Designing a minibinder against a halobacterial cyclase/dehydrase

How does a small helical protein grip a surface that offers few charges to pair with? The site on this cyclase/dehydrase from Halobacteria is largely nonpolar, made of an alanine-rich helix, a loop of prolines and leucines, and scattered aromatic rings. Its polar groups include an arginine, a serine and the backbone itself.

Target sequence: MPTYYRSTVVDAPLDDVWAFHADVDGLRALTPSWSGLEIESVTGPDGERDPETLEVGTDIEMRVRPLGLLPGPAWTSRITRRERTEGEAVFRDTMIGGPLETWEHAHRFRALDGRTLISDRLDFALPPAYEGATPAVRAGLAALFAYRHHRTRTLLADQGRVSATVSAK

Starting binder, 67 residues: SDFLSEEERKNLKKQGKAVLKMIKKDPYYLDRVPGGAAEALTYAQAALSPEDQKEVKEILREVRKKR

Predicted structure:
């Protein structure tokens, strides 16, 4: 099964980085304008619209518009795990609604003496007829996660505070 | 994009060309892969030249008309 992995160190404590990733506003801040990705709705596990925190069972309905065009494929991403310990945190999301696809994303965070190591791991499967696209998918993931890591470093480091768009929970 | 290494930028452009070829063979290609994969493939498309992006846009517009 193909896997993509990328990590970075952010000059911010774990609490700040974790809070930044706790809601959809953090996701919007990390979504490149050139991606064509649109977040169409966020629904909590109890049916709450636009929950403050991306709890386990939260569904995020997404659509991509390739090169900004109307409309591309849509899918749902579900939060399946969200856990925090003293020095580590993790949340996971999966794509739902596809009977033959795997798209599992683990977001891991580890405290490093006042800084935070962020690791992104994505396990995915393409339909057999489209396995030849794997190198292109990896290249696109490299662009996405390099951008997201750069944004996280920029928004949190050197400013000494969490962005106003990120709730402390 | 300056957040990628030079090697990564070159590969992204190469893979953007590969995606263009795939779309020419199957204009519904993005509808047949997982949504996250479709998203990743559009990032590779964004690395194409303006001329190649215009070609991709025309192909995708035709797919849109039939949906």
């Amino acid at each position: 099964m193909p896997t993509y992995y990328r990590s970075t160190v952010v000059d911010a404590p774990l609490d700040d980085v974790w809070a930044f990733h706790a809601d959809v506003d953090g996701l919007r801040a990390l979504t490149p304008s050139w991606s064509g990705l649109e977040i169409e709705s966020v629904t909590g596990p109890d049916g709450e619209r636009d929950p403050e925190t991306l709890e386990v069972g939260t569904d995020i309905e997404m659509r991509v518009r390739p090169l900004g065009l109307l409309p591309g494929p849509a899918w749902t991403s579900r939060i399946t795990r969200r856990e925090r310990t003293e020095g580590e945190a993790v949340f996971r999301d999966t794509m739902i609604g596809g009977p033959l696809e795997t798209w599992e994303h683990a977001h891991r965070f580890r405290a490093l003496d006042g800084r935070t190591l962020i690791s992104d791991r994505l396990d995915f499967a393409l339909p057999p007829a489209y396995e030849g696209a794997t190198p292109a998918v990896r290249a696109g993931l490299a662009a996405l996660f390099a951008y997201r890591h750069h944004r996280t470093r920029t928004l949190l480091a050197d400013q000494g505070r969490v962005s106003a768009t990120v709730s402390a929970k | 994009s300056d957040f990628l290494s030079e090697e990564e930028r070159k590969n992204l452009k190469k893979q953007g060309k590969a995606v263009l070829k795939m779309i020419k063979k199957d204009p519904y290609y993005l509808d047949r892969v997982p949504g996250g994969a479709a998203e990743a493939l559009t990032y590779a498309q964004a690395a194409l030249s303006p001329e190649d992006q215009k070609e991709v846009k025309e192909i995708l517009r035709e797919v849109r008309k039939k949906r």

The structures here are modelled, and every effect on binding is a computational judgement drawn from how a structure predictor rates the interface, with nothing measured. Each variant is built on the best design so far, called the template, and compared with it. Mutations always refer to the binder.

1. What does A44S do in the binder's second helix, where Ala44 only grazes target Ala136? Result: Predicted binding is essentially unchanged, and the starting design remains the template. The serine makes no lasting contact with the target, which suggests that a small side chain contributes little here, with or without a hydroxyl.

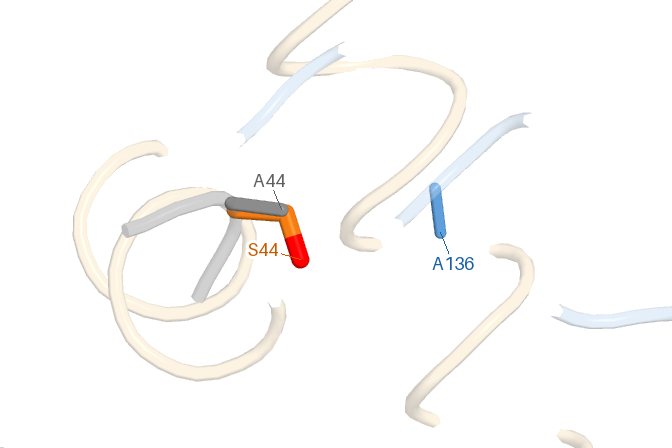
A44S beside target Ala136, with the old side chain in gray, the new one in orange and the target in blue. Dashes in these pictures mark polar contacts in a single prediction; a bond that most other predictions lack is treated as absent in the text.

2. Binder Glu8, in the first helix, forms a salt bridge with target Arg6. How does E8Y fare? Result: Computed binding goes down sharply, and the mutation is dropped. The tyrosine only brushes Arg6. It is tempting to blame the lost charge pair, but a bulky, rigid ring may simply fit poorly here, and the contacts do not settle the matter.

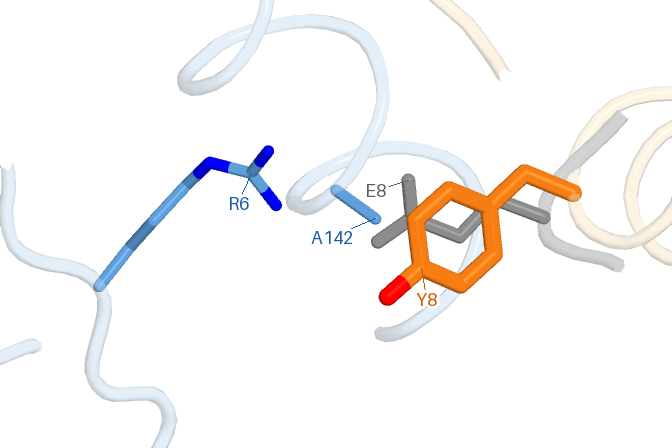
E8Y with target Arg6 and Ala142.

3. Binder Leu30, in the loop after the first helix, rests on target Pro66 and Pro73, while binder Tyr43, in the second helix, meets target Trp34, Ser35, Gly140 and Leu144. What follows from L30Y+Y43K? Result: The variant scores below the template and is set aside. The new tyrosine touches target Pro66 and Leu70, but the lysine only skims target Trp34 and Ala143. A charge in a mostly nonpolar patch is a plausible cost, although either mutation could be responsible.

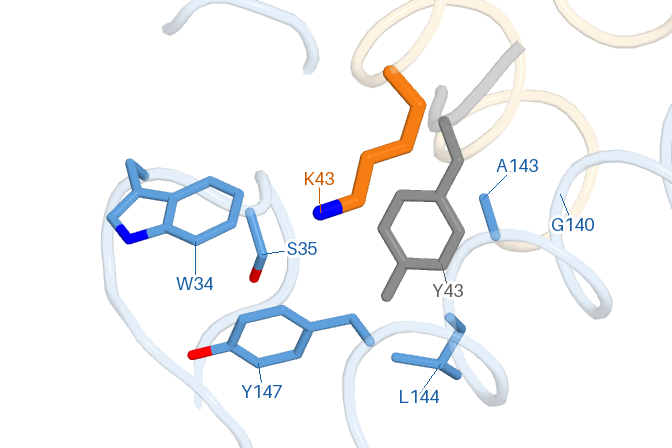
Y43K among target Trp34, Ser35, Gly140, Ala143, Leu144 and Tyr147.

4. Near the binder's N-terminus, Leu4 lies against target Ala143 and Ala146, and in its third helix Arg61 just reaches target Leu69. What does L4H+R61M bring? Result: Predicted binding is greatly reduced, so the template stays. The model cannot place this binder with confidence, leaving no new contacts to interpret. A polar histidine may suit the alanine methyl groups poorly, but its effect is not isolated.

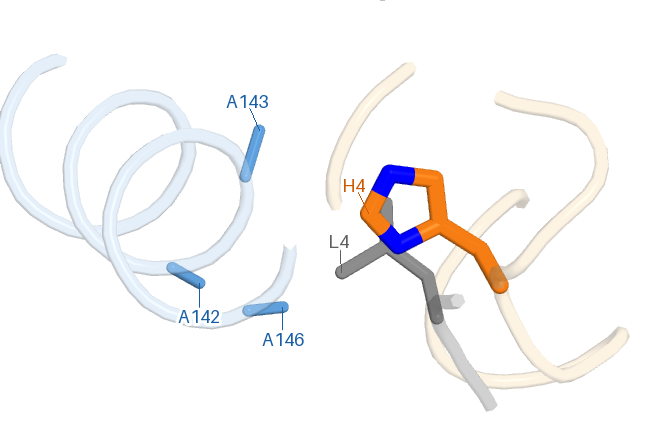
L4H, with the variant laid onto the template's pose, near target Ala142, Ala143 and Ala146.

5. Suppose binder Tyr43 alone changes, at its seat against target Trp34, Ser35, Gly140 and Leu144. How does Y43V compare? Result: Predicted binding is improved, and this variant becomes the template. Valine keeps those neighbours and adds target Ala143, while binder Ala46 now reaches target Trp34. A compact nonpolar side chain probably lets the helix settle more comfortably. The gain comes despite lost hydrogen bonds from binder Gln15 to the backbone of target Ala136 and from binder Asp26 to target Tyr130.

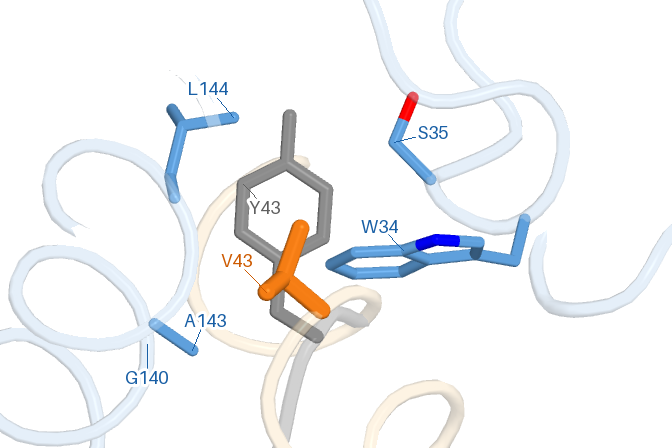
Y43V with target Trp34, Ser35, Gly140, Ala143 and Leu144.

6. Binder Pro27, in the loop, has no persistent partner, and binder Gly35, early in the second helix, lightly touches target Pro73, Trp75 and Met95. What happens with P27A+G35F? Result: The pair is predicted to be deleterious and is not kept. The alanine stays out of contact, while the phenylalanine meets target Trp75, Trp103, Leu141 and Leu144. The binder shifts, however, and its Pro34 leaves target Met95 and Leu126. Making room for the ring may cost more than its contacts repay.

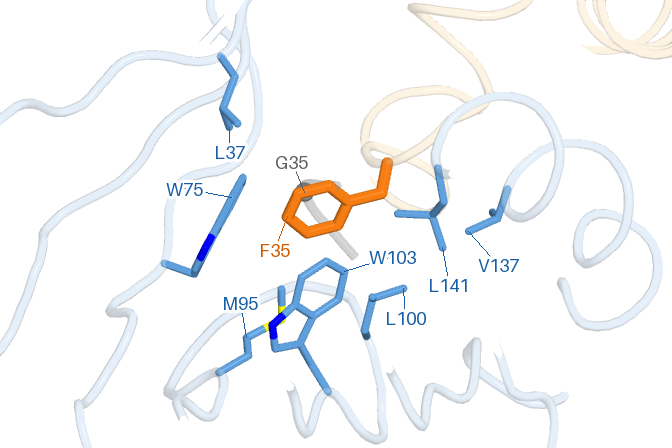
G35F, with the old binder laid onto the new pose, among target residues including Trp75, Met95, Trp103 and Leu141.

7. What if E8K reverses the charge of binder Glu8, the salt-bridge partner of target Arg6? Result: The mutation is predicted to be neutral, and the template keeps its glutamate. The lysine puts a positive charge close to Arg6, while binder Asp26 and Arg32 gain hydrogen bonds to target Tyr130. The salt bridge seems to be worth little, perhaps because water screens the charges or other contacts compensate.

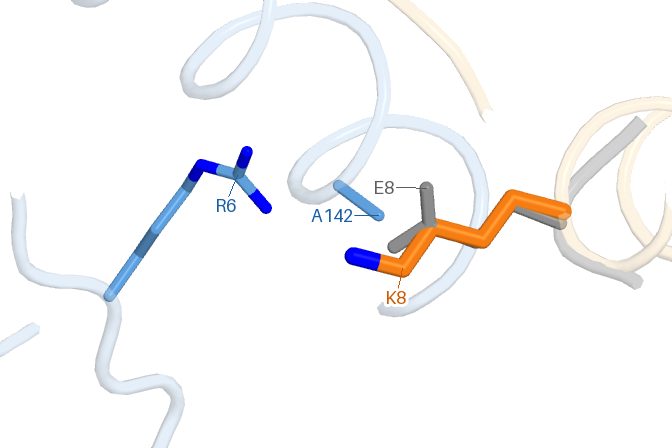
E8K with target Arg6 and Ala142.

8. Binder Tyr29, in the loop, leans on target Tyr130, and binder Leu41, in the second helix, covers target Ala136 and Val137. Where does Y29G+L41R rank? Result: It scores far below the template and is discarded. No reliable pose emerges. Glycine removes a side chain and can loosen the loop, while arginine brings charge to a nonpolar surface, so either could account for the loss.

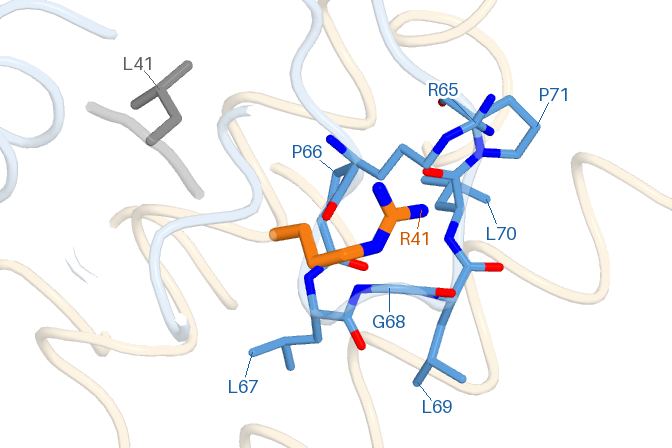
L41R, with the variant laid onto the template's pose, and target residues Arg65 through Pro71.

9. Binder loop residues Arg32 and Val33 both press against target Tyr130. What is the effect of R32I+V33L? Result: Computed binding goes down steeply, and neither mutation is carried forward. The isoleucine still touches Tyr130, but the leucine has no stable contact. The pose moves, separating binder Leu30 from target Pro66 and binder Pro34 from target Met95. The loop may depend on valine's shorter, branched shape, though the pair cannot establish that.

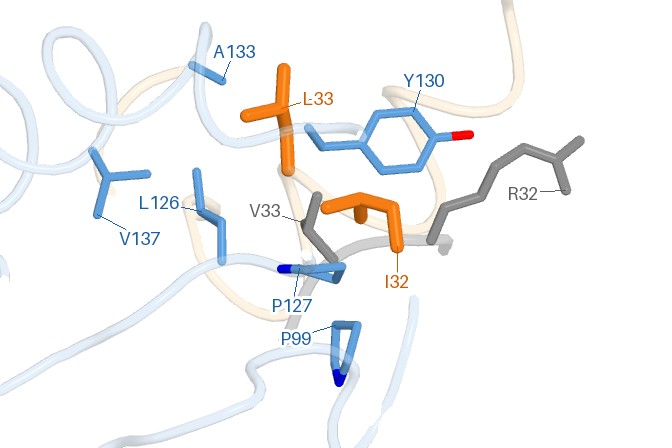
R32I+V33L with target residues including Leu126, Pro127, Tyr130 and Ala133.

10. How does E8M fare, replacing binder Glu8 opposite target Arg6 with a flexible, uncharged chain? Result: Predicted binding is about the same, so the template stands. The methionine lies against target Ala142, and the salt bridge is gone. Since lysine is also tolerated, the earlier tyrosine result more likely reflects shape than charge, although it comes from a different template.

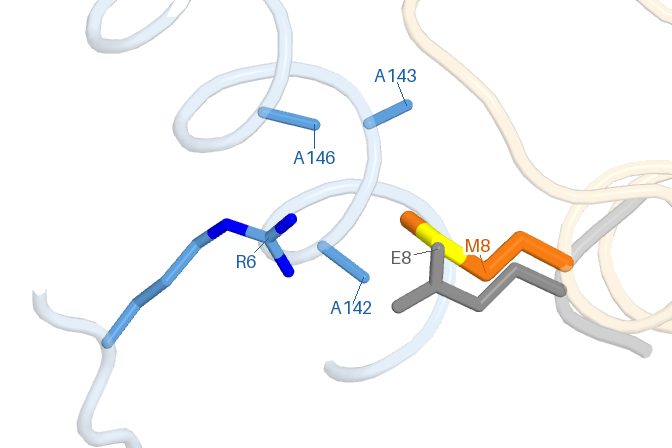
E8M with target Arg6, Ala142, Ala143 and Ala146.

11. Binder Pro34 ends the loop against target Met95, Leu100, Leu126 and Pro127, and binder Thr42, in the second helix, meets target Val64 and Pro66. What does P34A+T42L do? Result: It is predicted to impair binding and is left behind. The leucine keeps the threonine's partners, whereas the alanine touches target Pro73 and Pro99 instead of the proline's neighbours. Losing the ring's packing and rigidity is a reasonable explanation, but crowding by the leucine is also possible.

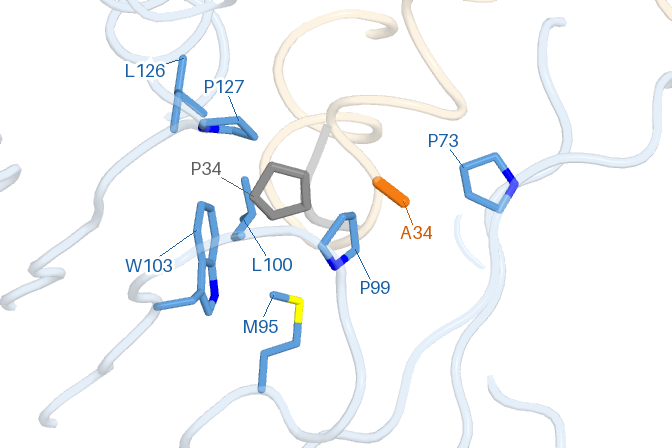
P34A among target residues including Pro73, Met95, Pro99, Leu100, Leu126 and Pro127.

12. In the template, binder Leu30 sits against target Pro66. What comes of L30K alone? Result: Predicted binding is strongly reduced, and the leucine stays. The lysine finds no regular partner and the binder moves, its Val33, Pro34 and Ala37 parting from target Tyr130, Met95 and Trp103, respectively. The leucine's nonpolar contact appears to help position this whole stretch.

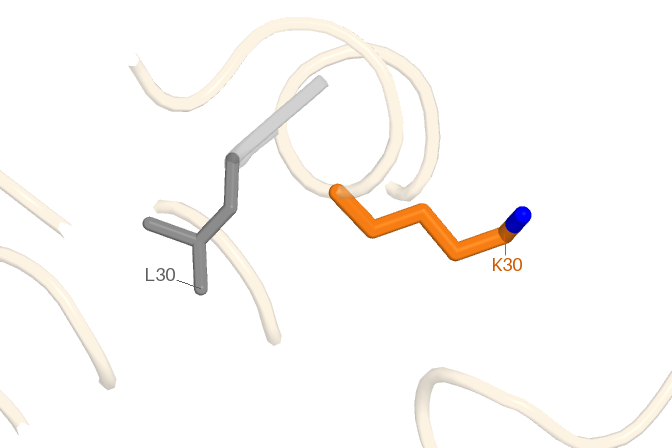
L30K, with the old binder laid onto the new pose and no target residue near enough to draw.

13. Binder Leu4 touches target Ala143, and binder Tyr29 touches target Tyr130. How does L4M+Y29M compare? Result: Computed binding goes up, and both mutations join Y43V in the template. Each methionine keeps its predecessor's partner. The hydrogen bonds from binder Gln15 and Asp26 return, as does the contact of binder Met22 with target Ala133, though some packing elsewhere is lost. Flexible nonpolar chains may ease the fit, but neither mutation can be credited alone.

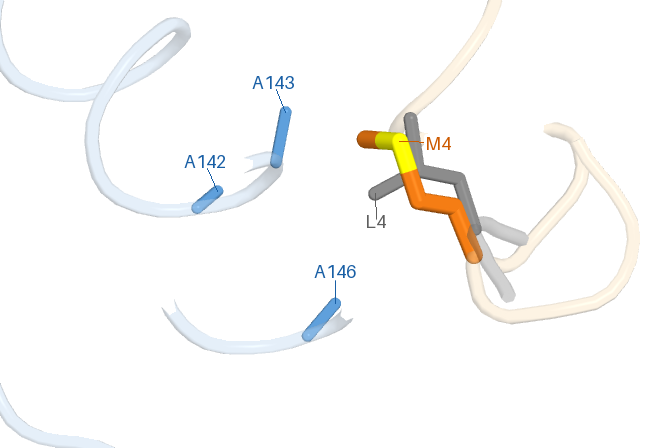
L4M beside target Ala142, Ala143 and Ala146.

14. Binder Gln45, in the second helix, lies against Leu67 in the target's proline- and leucine-rich loop. What does Q45L change? Result: It is predicted to be beneficial and enters the template. The new leucine keeps the same partner, and binder Arg64 gains contact with target Pro71. A hydrocarbon side chain probably suits Leu67 better than an amide, which gives up favorable interactions with water when covered.

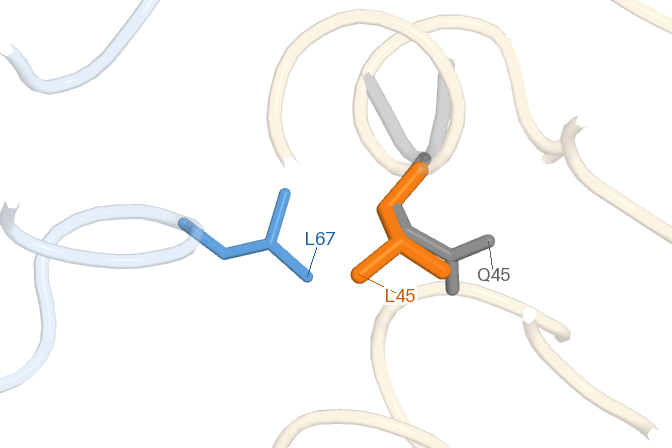
Q45L beside target Leu67.

15. Binder Glu39, also in the second helix, hydrogen-bonds to target Ser35 and contacts target Leu37 and Leu144. What happens with E39F? Result: The variant scores about level with the template, which is retained. Phenylalanine keeps those neighbours and adds target Trp75, but the hydrogen bond disappears and binder Leu45 leaves target Leu67. The gains and losses may cancel.

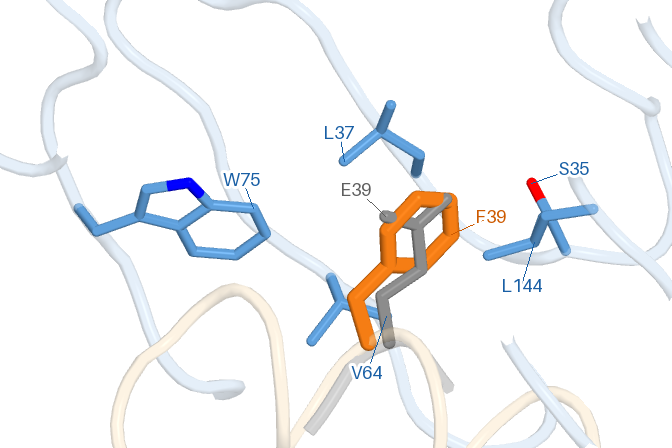
E39F with target Ser35, Leu37, Val64, Trp75 and Leu144.

16. Binder Arg32 rests on target Tyr130. What does R32W do to the loop's grip? Result: Predicted binding is effectively unchanged, and the arginine is kept. Tryptophan also lies against Tyr130, so the charge appears dispensable. That tolerance points tentatively to V33L in the earlier pair, although isoleucine need not behave like tryptophan.

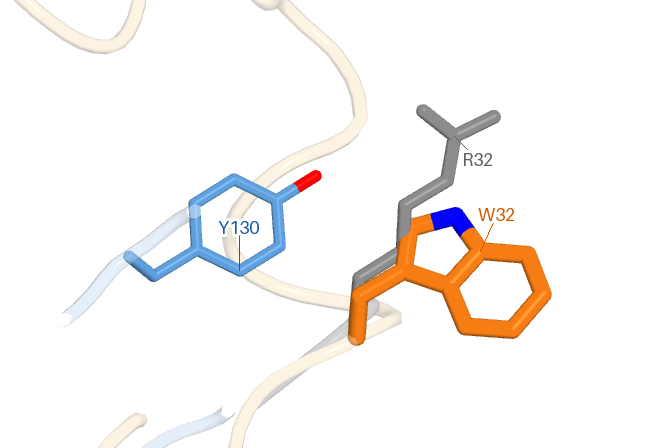
R32W beside target Tyr130.

The best design overall is L4M+Y29M+Y43V+Q45L. Its predicted binding is far better than that of the start, and its interface is modelled with confidence.

Final sequence: SDFMSEEERKNLKKQGKAVLKMIKKDPYMLDRVPGGAAEALTVALAALSPEDQKEVKEILREVRKKR

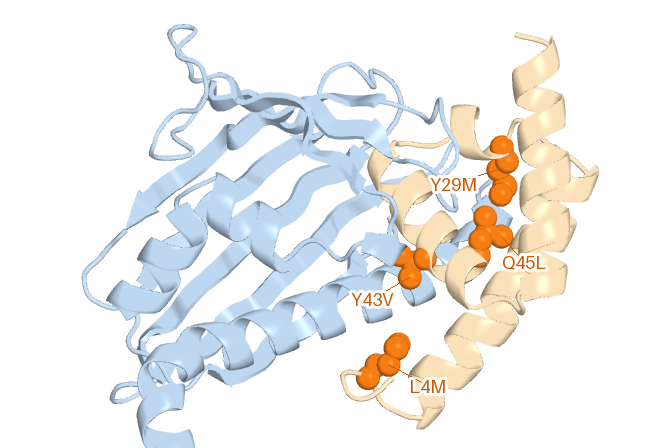
The final complex, with the target in pale blue, the binder in pale orange and the side chains that differ from the start as orange spheres.

What, then, does this target want from a binder? The predictions favor nonpolar side chains sized to fit. In the binder's second helix, that means compact Val43 against target Trp34, Gly140 and Leu144, and Leu45 against target Leu67, each supported by a single mutation. Binder Phe3, Leu12, Gln15, Ala40 and Leu41 cover the target's alanine-rich helix, and the third helix follows the target loop from Leu67 to Pro71, although these contacts are not tested individually.

The predictions also favor binder Met4 and Met29 as a pair, and a binder loop that retains Leu30, Val33 and Pro34, with the clearest evidence for Leu30. Binder positions 8, 32 and 39 do not seem to need their charges, and position 44 accepts alanine or serine.

The changes to avoid are lysine at binder position 30 and tyrosine at position 8. Less certainly, because the evidence comes from paired mutations, the predictions disfavor positive charge at 41 or 43, histidine at 4, glycine at 29 and a large ring at 35.